# Refining a nanobody against a bacterial endonuclease

The starting design is a nanobody that rests its three binding loops, CDR1 to CDR3, against the strands of a bacterial endonuclease and the helices and loops beside them.

Target, possibly one domain of the protein: MFNHNYYVYFLTNFKKTTIYIGVTNDMDRRLNEHNTEPKGFTNKYNCKYLIYFEHYSNVNQAIDREKQLKKWSRKKKEWLISTTNLEWNFLNDDFLGD

Starting nanobody: QVQLQESGGGLVQAGGSLRLSCAASGRIYTVLAYGWYRQAPGKEREFVATITVSGRIKYADSVKGRFTISRDNAKNTVYLQMNSLKPEDTAVYYCAATIYAPRGWSTDAKYVSYWGQGTQVTVSS

Backbone model:
């Protein structure tokens, strides 16, 4: 059985103008990949700051939630972020080591 | 929207051990960190230990080396293993969940979003 740590997460760029939504079973590795691997050279280079996450113990719950959230309007995504992180503080330090 | 249920408290002799459990339910998918705080009669609630969902841990100096916080993600349960207990550890122990904290997270009780009901730990000499 798996580690029961599945995350649906929102990233933003430094200026907080773009929202990227992803899912992972290893947030530390995923955040490091966004910081250190130049794969793709797309909008991802500017979207490395974690601003929202949801933790699930079931992979299907996380996948279904990601699909749902990707269909939401920008305004609805902003509302969701505001329920836990109104100021859009960057949360990376909660997952990356010191 | 987050419910926390502590268990495992009781009476123990000095030098003994107890393991506290905290089962989390409800809207737990937004929790940033879980923690344990304690309150002795006539005193303010004080920080004991905290663990983030990513596994980062902090302890109060008074318990470092004696207490261990851990988390079972599959059961959504947080534990506090308390060894080498002293009479000054006597208190009501509260499970805590933090949704938001400035600059990532904090051990300050004012940023705790949800509290459990508490479980009594009494250490006799």

Residues are numbered sequentially along each chain, without an antibody numbering scheme. The structures and binding effects described here are a model's plausible estimates, and none has been measured.

In CDR1, Tyr29 lies against the target's Glu54 and Tyr56 and pairs backbones with its His55. Binder Thr30 meets target Thr84, while binder Leu32 meets target Phe53 and Asp94. CDR2 reaches target Tyr7 and Phe95, and CDR3 touches target Thr84, Asn89 and Asp94. Each trial alters the best design so far, called the baseline.

## Trial 1: T52R, S54K and Y100R

Three binder positions become positively charged. Thr52 grazes target Asp94, Ser54 rests on target Phe95, and Tyr100 hydrogen-bonds to target Asn89.

Predicted binding is about the same, so the baseline stays. The variant cannot be placed reliably on the target, leaving no contacts to interpret.

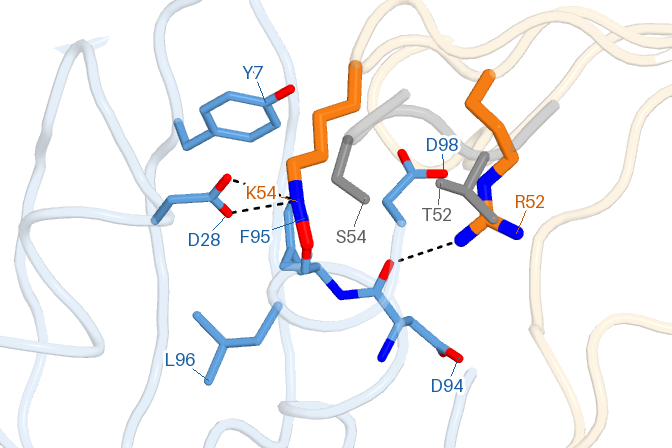
S54K and T52R near target Asp94 and Phe95, with old side chains gray, new ones orange and target residues blue. These views use one predicted model apiece and draw its polar contacts as dashes; the text counts only contacts that most of the models share.

## Trial 2: R56Q

The binder's Arg56, in CDR2, only brushes target Asp94 and Leu96. Glutamine removes its charge.

The variant is predicted to bind about as tightly and is set aside. Its placement is uncertain, though the arginine may have had little to lose here.

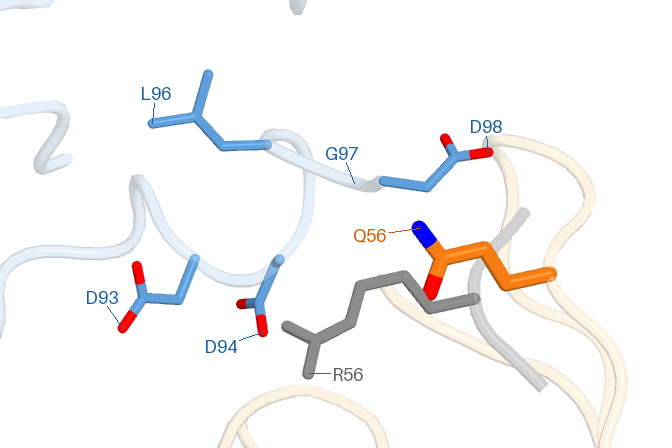
R56Q near target Asp94, Leu96 and Asp98.

## Trial 3: P102G

Pro102 in CDR3 has no consistent contact with the target. Glycine frees the backbone from proline's ring.

This design is predicted to bind more tightly and becomes the baseline. Gly102 only skims the surface, but the backbone of binder Gly104 now bonds to target Asp94. Binder Tyr100 trades its bond to target Asn89 for packing against target Phe53, and binder Ile99 leaves target Thr84. The benefit probably comes from letting the loop resettle.

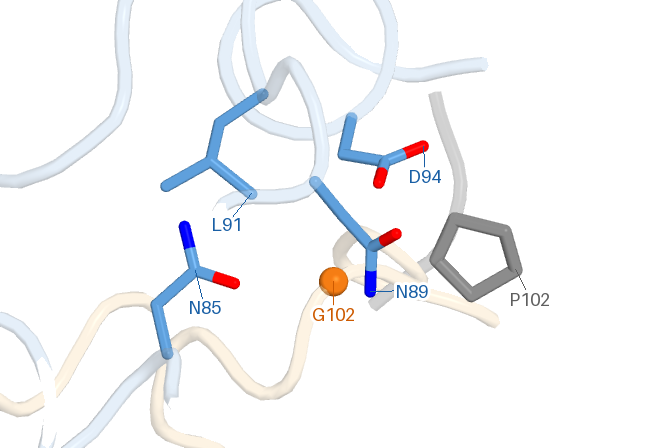
P102G near target Asn89, Leu91 and Asp94, with the old binder laid onto the new pose.

## Trial 4: Y100N

The binder's Tyr100 now lies against target Phe53, Leu91 and Asp94. Asparagine replaces the ring with a small amide.

Predicted binding hardly moves, and tyrosine stays. Asn100 hydrogen-bonds to target Asp94, perhaps offsetting the lost packing and a lost bond from binder Arg27 to target Thr83.

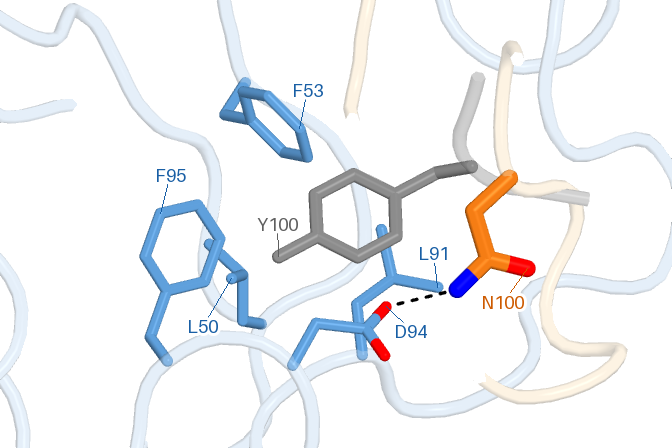
Y100N beside target Phe53, Leu91 and Asp94.

## Trial 5: T30V

Thr30 in CDR1 sits against Thr84 on a target helix. Valine has a similar shape, with a methyl in place of the hydroxyl.

Predicted binding is stronger, and T30V joins the baseline. Val30 keeps the same partner, suggesting that this spot suits a nonpolar group. In CDR2, Val53 regains a backbone bond to target Tyr7, and Ser54 again meets target Phe95.

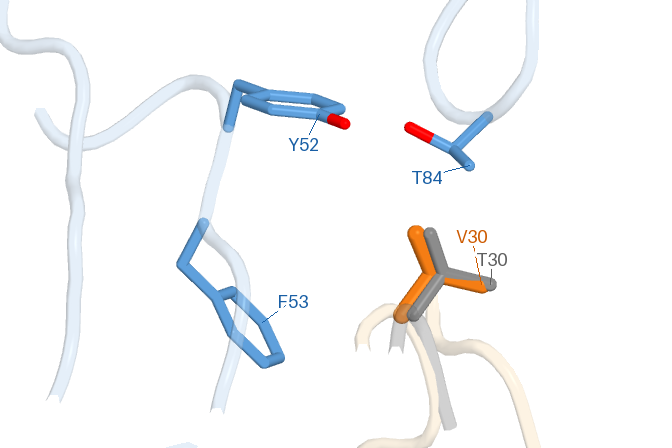
T30V beside target Tyr52, Phe53 and Thr84.

## Trial 6: R56S

In this baseline, binder Arg56 bonds to the backbone of target Phe95 and Leu96 and leans on the latter. Serine is much shorter.

The variant is predicted to bind more weakly and is dropped. Ser56 makes no lasting contact, and the CDR2 contacts with target Tyr7 and Phe95 disappear. Arginine's reach seems to matter now that it is engaged, unlike in trial 2.

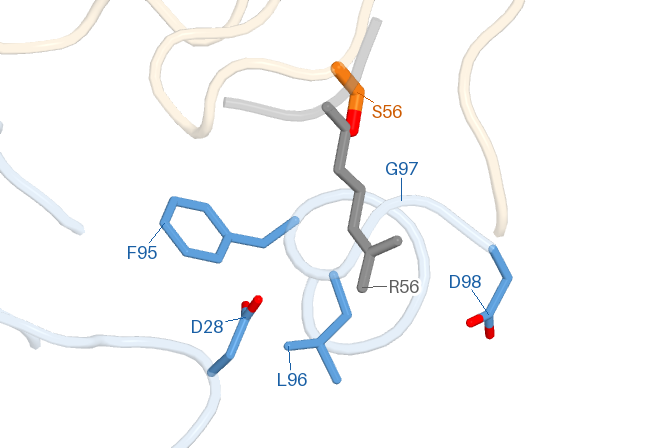
R56S near target Phe95 and Leu96.

## Trial 7: Y100N

Asparagine is tried again with Val30 present, where binder Tyr100 only grazes target Leu91 and Asp94.

There is no clear difference in predicted binding, so the baseline holds. Asn100 rests on target Phe53, and the backbone bond to target Asp94 passes from binder Gly104 to Trp105. Binder Leu32 loses target Phe95, so gains and losses may cancel.

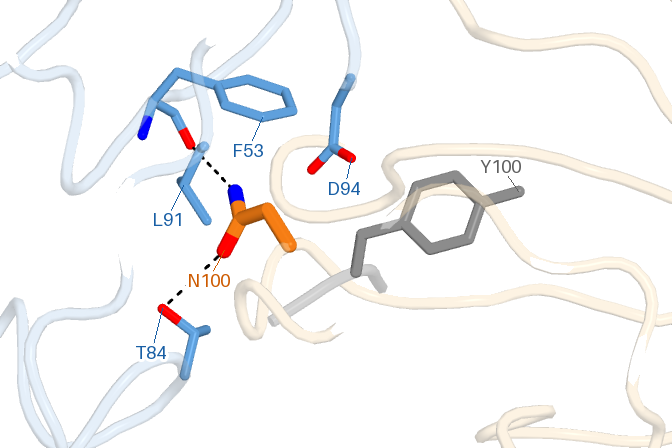
Y100N among target Phe53, Thr84, Leu91 and Asp94.

## Trial 8: I99Q

Ile99 in CDR3, once more against target Thr84, becomes a polar glutamine.

The design is predicted to bind much as before and is not kept. Gln99 scarcely reaches that threonine, and binder Leu32 loses target Phe53 and Phe95. The contacts do not explain why these losses cost so little.

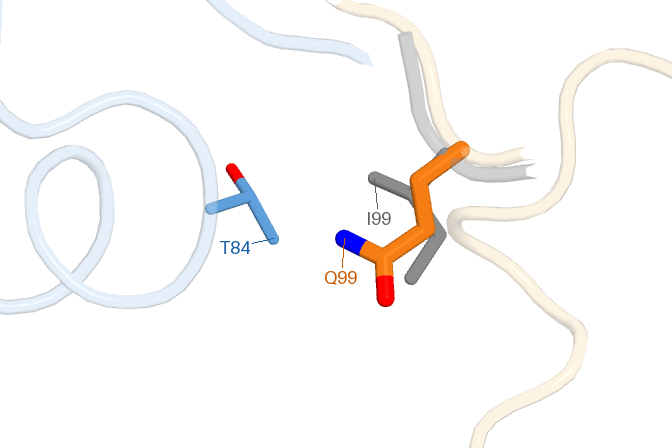
I99Q beside target Thr84.

## Trial 9: Y29M, V30Y and R56L

Three binder residues change together. Tyr29 lies along target Glu54 to Tyr56, Val30 touches target Thr84, and Arg56 bonds to the backbone of target Phe95 and Leu96.

Predicted binding is far weaker, and all three changes are discarded. Met29 preserves the strand contacts, and Tyr30 adds contacts with target Tyr52 and Glu54, but Leu56 cannot make arginine's hydrogen bonds. That loss fits trial 6, although the blame cannot be assigned to one change.

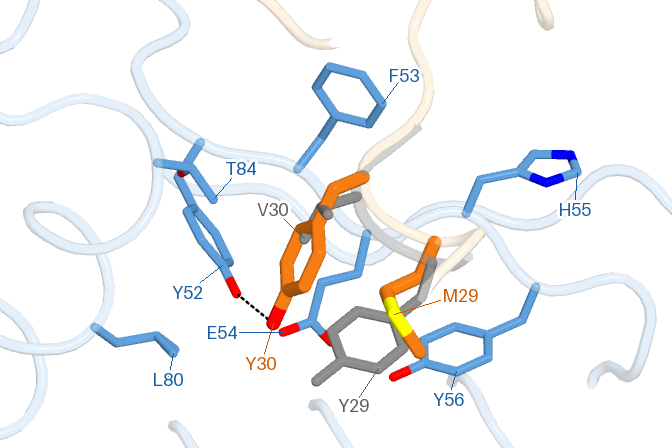
Y29M and V30Y near target Tyr52, Glu54, Tyr56 and Thr84.

## Trial 10: L32V

Leu32 in CDR1 spans target Phe53, Asp94 and Phe95. Valine is also nonpolar but one carbon smaller.

The variant is predicted to bind much more weakly, so leucine stays. Val32 reaches only target Phe53, and binder Arg56 loses its bond to target Leu96. This position apparently needs enough length to bridge strand and helix.

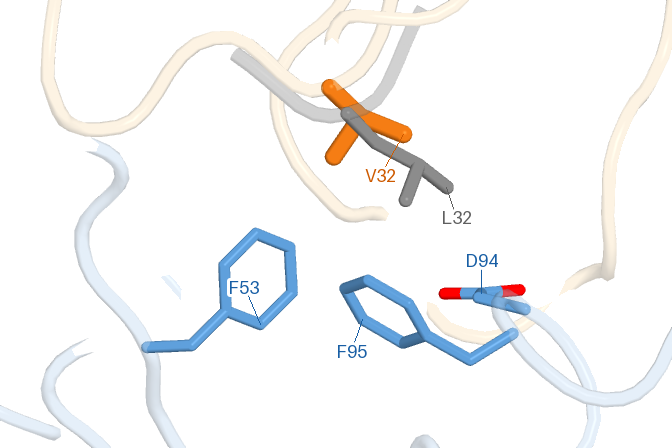
L32V facing target Phe53, Asp94 and Phe95.

## Trial 11: A101I

Ala101 in CDR3 bonds through its backbone to target Asn89. Isoleucine adds nonpolar bulk.

Predicted binding is essentially unchanged, and alanine remains. The backbone of Ile101 bonds to target Asp94 instead, while the larger side chain seems to find nothing to grip.

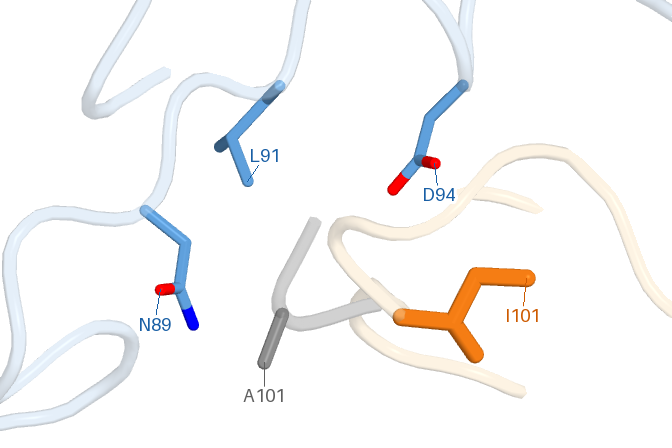
A101I near target Asn89, Leu91 and Asp94.

## Trial 12: L32H, Y100N and R103G

Binder Leu32 touches target Phe53, Asp94 and Phe95. In CDR3, Tyr100 brushes target Leu91 and Asp94, and Arg103 brushes the same aspartate.

The combination is predicted to bind far more tightly and becomes the baseline. His32 keeps leucine's partners and adds a hydrogen bond to the backbone of target Asp94. Asn100 nestles against target Tyr52, Phe53 and Thr84, bonding to that threonine and the phenylalanine's backbone. Gly103 stays peripheral, and contacts with target Asn5 and Tyr7 are lost.

Y100N alone made no clear difference twice, so its new fit probably depends on one or both accompanying changes.

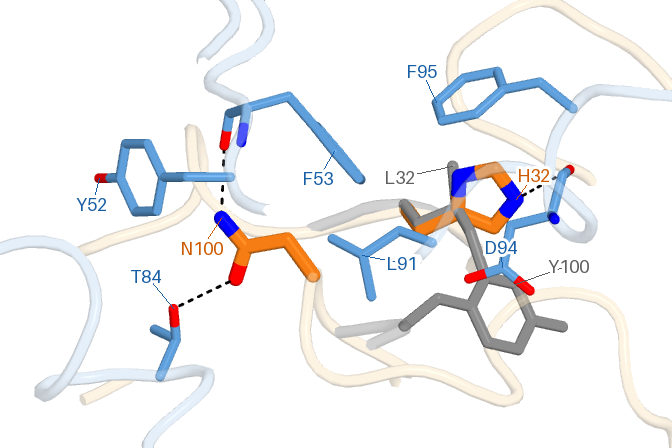
Y100N and L32H near target Phe53, Thr84 and Asp94, with the old binder laid onto the new pose.

## Trial 13: N100D

Binder Asn100 bonds to target Thr84 and the backbone of target Phe53. Aspartate has nearly the same shape but is negatively charged.

Predicted binding becomes much weaker, so asparagine is retained. Asp100 hardly meets target Thr84, the nanobody shifts, and CDR1 loses its bonds to target Thr83 and Asp94. Aspartate's side chain cannot donate a hydrogen bond, and its charge is probably unwelcome near the target's acidic residues.

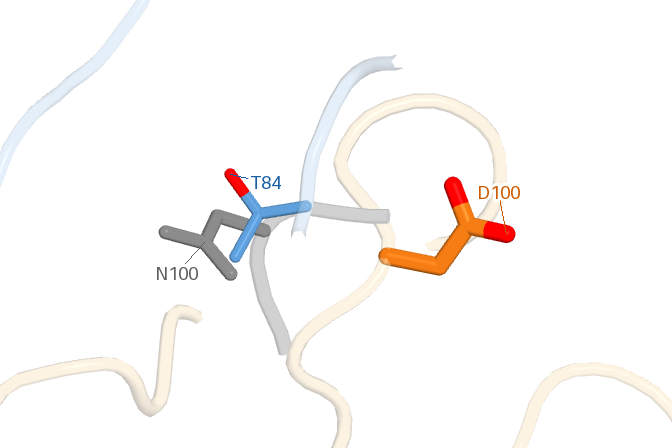
N100D beside target Thr84, with the old binder laid onto the new pose.

## Trial 14: R27N, H32Y and N100S

All three binder residues make hydrogen bonds: Arg27 to target Thr83, His32 to target Asp94, and Asn100 to target Phe53 and Thr84.

Predicted binding stays about level, and the baseline stands. Asn27 loses contact, Tyr32 reproduces histidine's interactions, and Ser100 touches target Phe53 and bonds to target Asp94. New backbone bonds from binder Ala101 and Gly102 to that aspartate may make up for the losses.

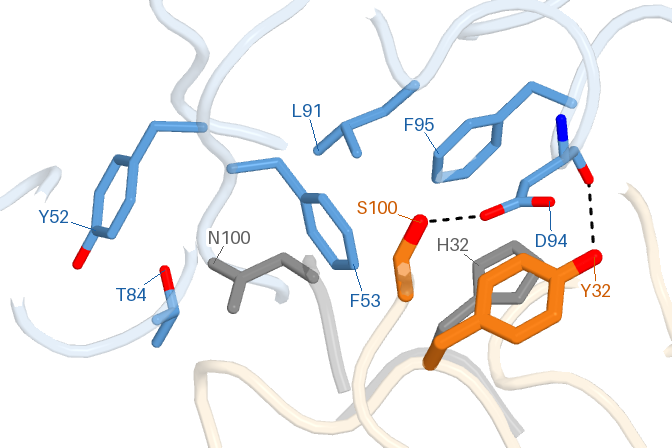
N100S and H32Y near target Phe53, Asp94 and Phe95.

## Trial 15: Y29W

Binder Tyr29 rests on target Glu54 and Tyr56 and pairs backbones with target His55. Tryptophan offers a larger aromatic surface.

The variant is predicted to bind about equally well and is not adopted. Trp29 makes the same contacts, as methionine did, suggesting that they do not require a particular ring.

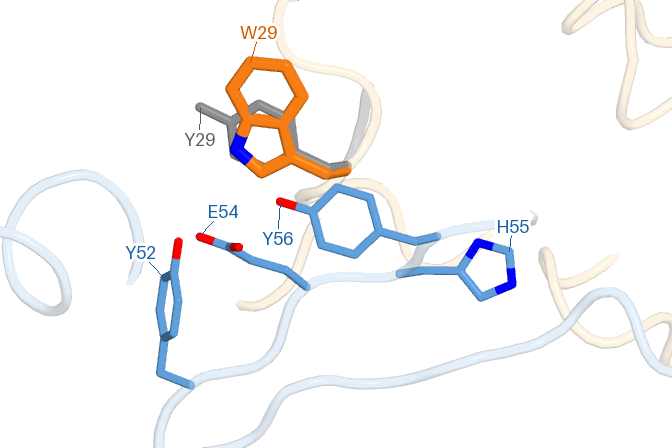
Y29W along target Glu54, His55 and Tyr56.

## Trial 16: R56Q

Binder Arg56 now bonds to the backbone of target Asp94 and Phe95 and lies against the latter. Glutamine is shorter and neutral.

This time predicted binding is weaker, and arginine stays. Gln56 finds no steady partner. The contrast with trial 2 probably arises because the arginine now has hydrogen bonds to lose.

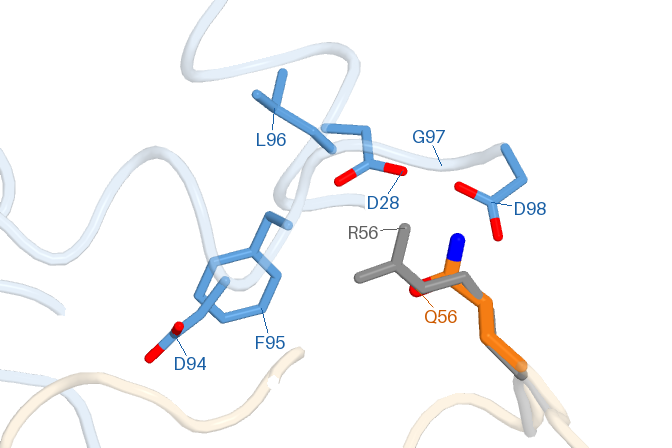
R56Q near target Asp94, Phe95 and Leu96.

## Trial 17: R27Y

Arg27 in CDR1 hydrogen-bonds to target Thr83. Tyrosine puts a rigid ring in place of its flexible, charged chain.

The design is predicted to bind far more weakly and is rejected. Tyr27 bonds to target Glu54 and Arg65 instead. Binder His32 loses its bond to target Asp94 and its contact with target Phe95, while binder Asn100 leaves target Tyr52. Since losing Arg27 was tolerated within trial 14, these knock-on losses are the likelier cause.

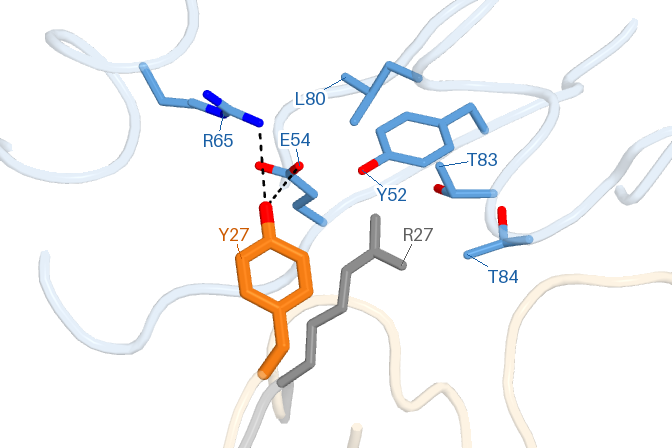
R27Y near target Glu54, Arg65 and Thr83.

## The final design and what the target favors

The best design comes from trial 12. It carries T30V, L32H, Y100N, P102G and R103G, has a confidently modelled interface, and is predicted to bind far more tightly than the start.

Final nanobody: QVQLQESGGGLVQAGGSLRLSCAASGRIYVVHAYGWYRQAPGKEREFVATITVSGRIKYADSVKGRFTISRDNAKNTVYLQMNSLKPEDTAVYYCAATINAGGGWSTDAKYVSYWGQGTQVTVSS

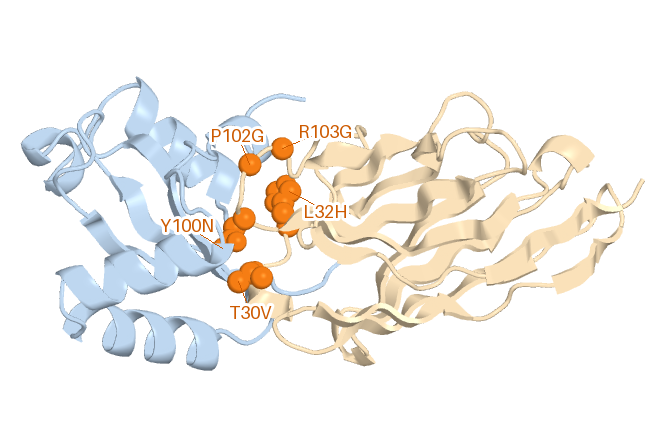
The final complex, with the target pale blue, the binder pale orange and side chains that differ from the start as orange spheres.

The predictions favor a binder that covers the target's strand from Tyr52 to Tyr56 and its helical patches at Thr83–Thr84 and Asp94–Phe95, often by hydrogen-bonding to exposed backbone.

On the binder, they favor a side chain at position 32 long enough to bridge target Phe53 and Phe95, such as histidine, which also bonds to the backbone. Alongside it, position 100 suits a small, neutral hydrogen-bond donor such as asparagine, and position 56 suits arginine's long reach. Valine is preferred at 30 and glycine at 102, while 29 accepts tyrosine or tryptophan.

The predictions argue against shortening binder residue 32 or an engaged Arg56, placing aspartate at 100, or putting tyrosine at 27, where new bonds appear to come at the expense of more central ones.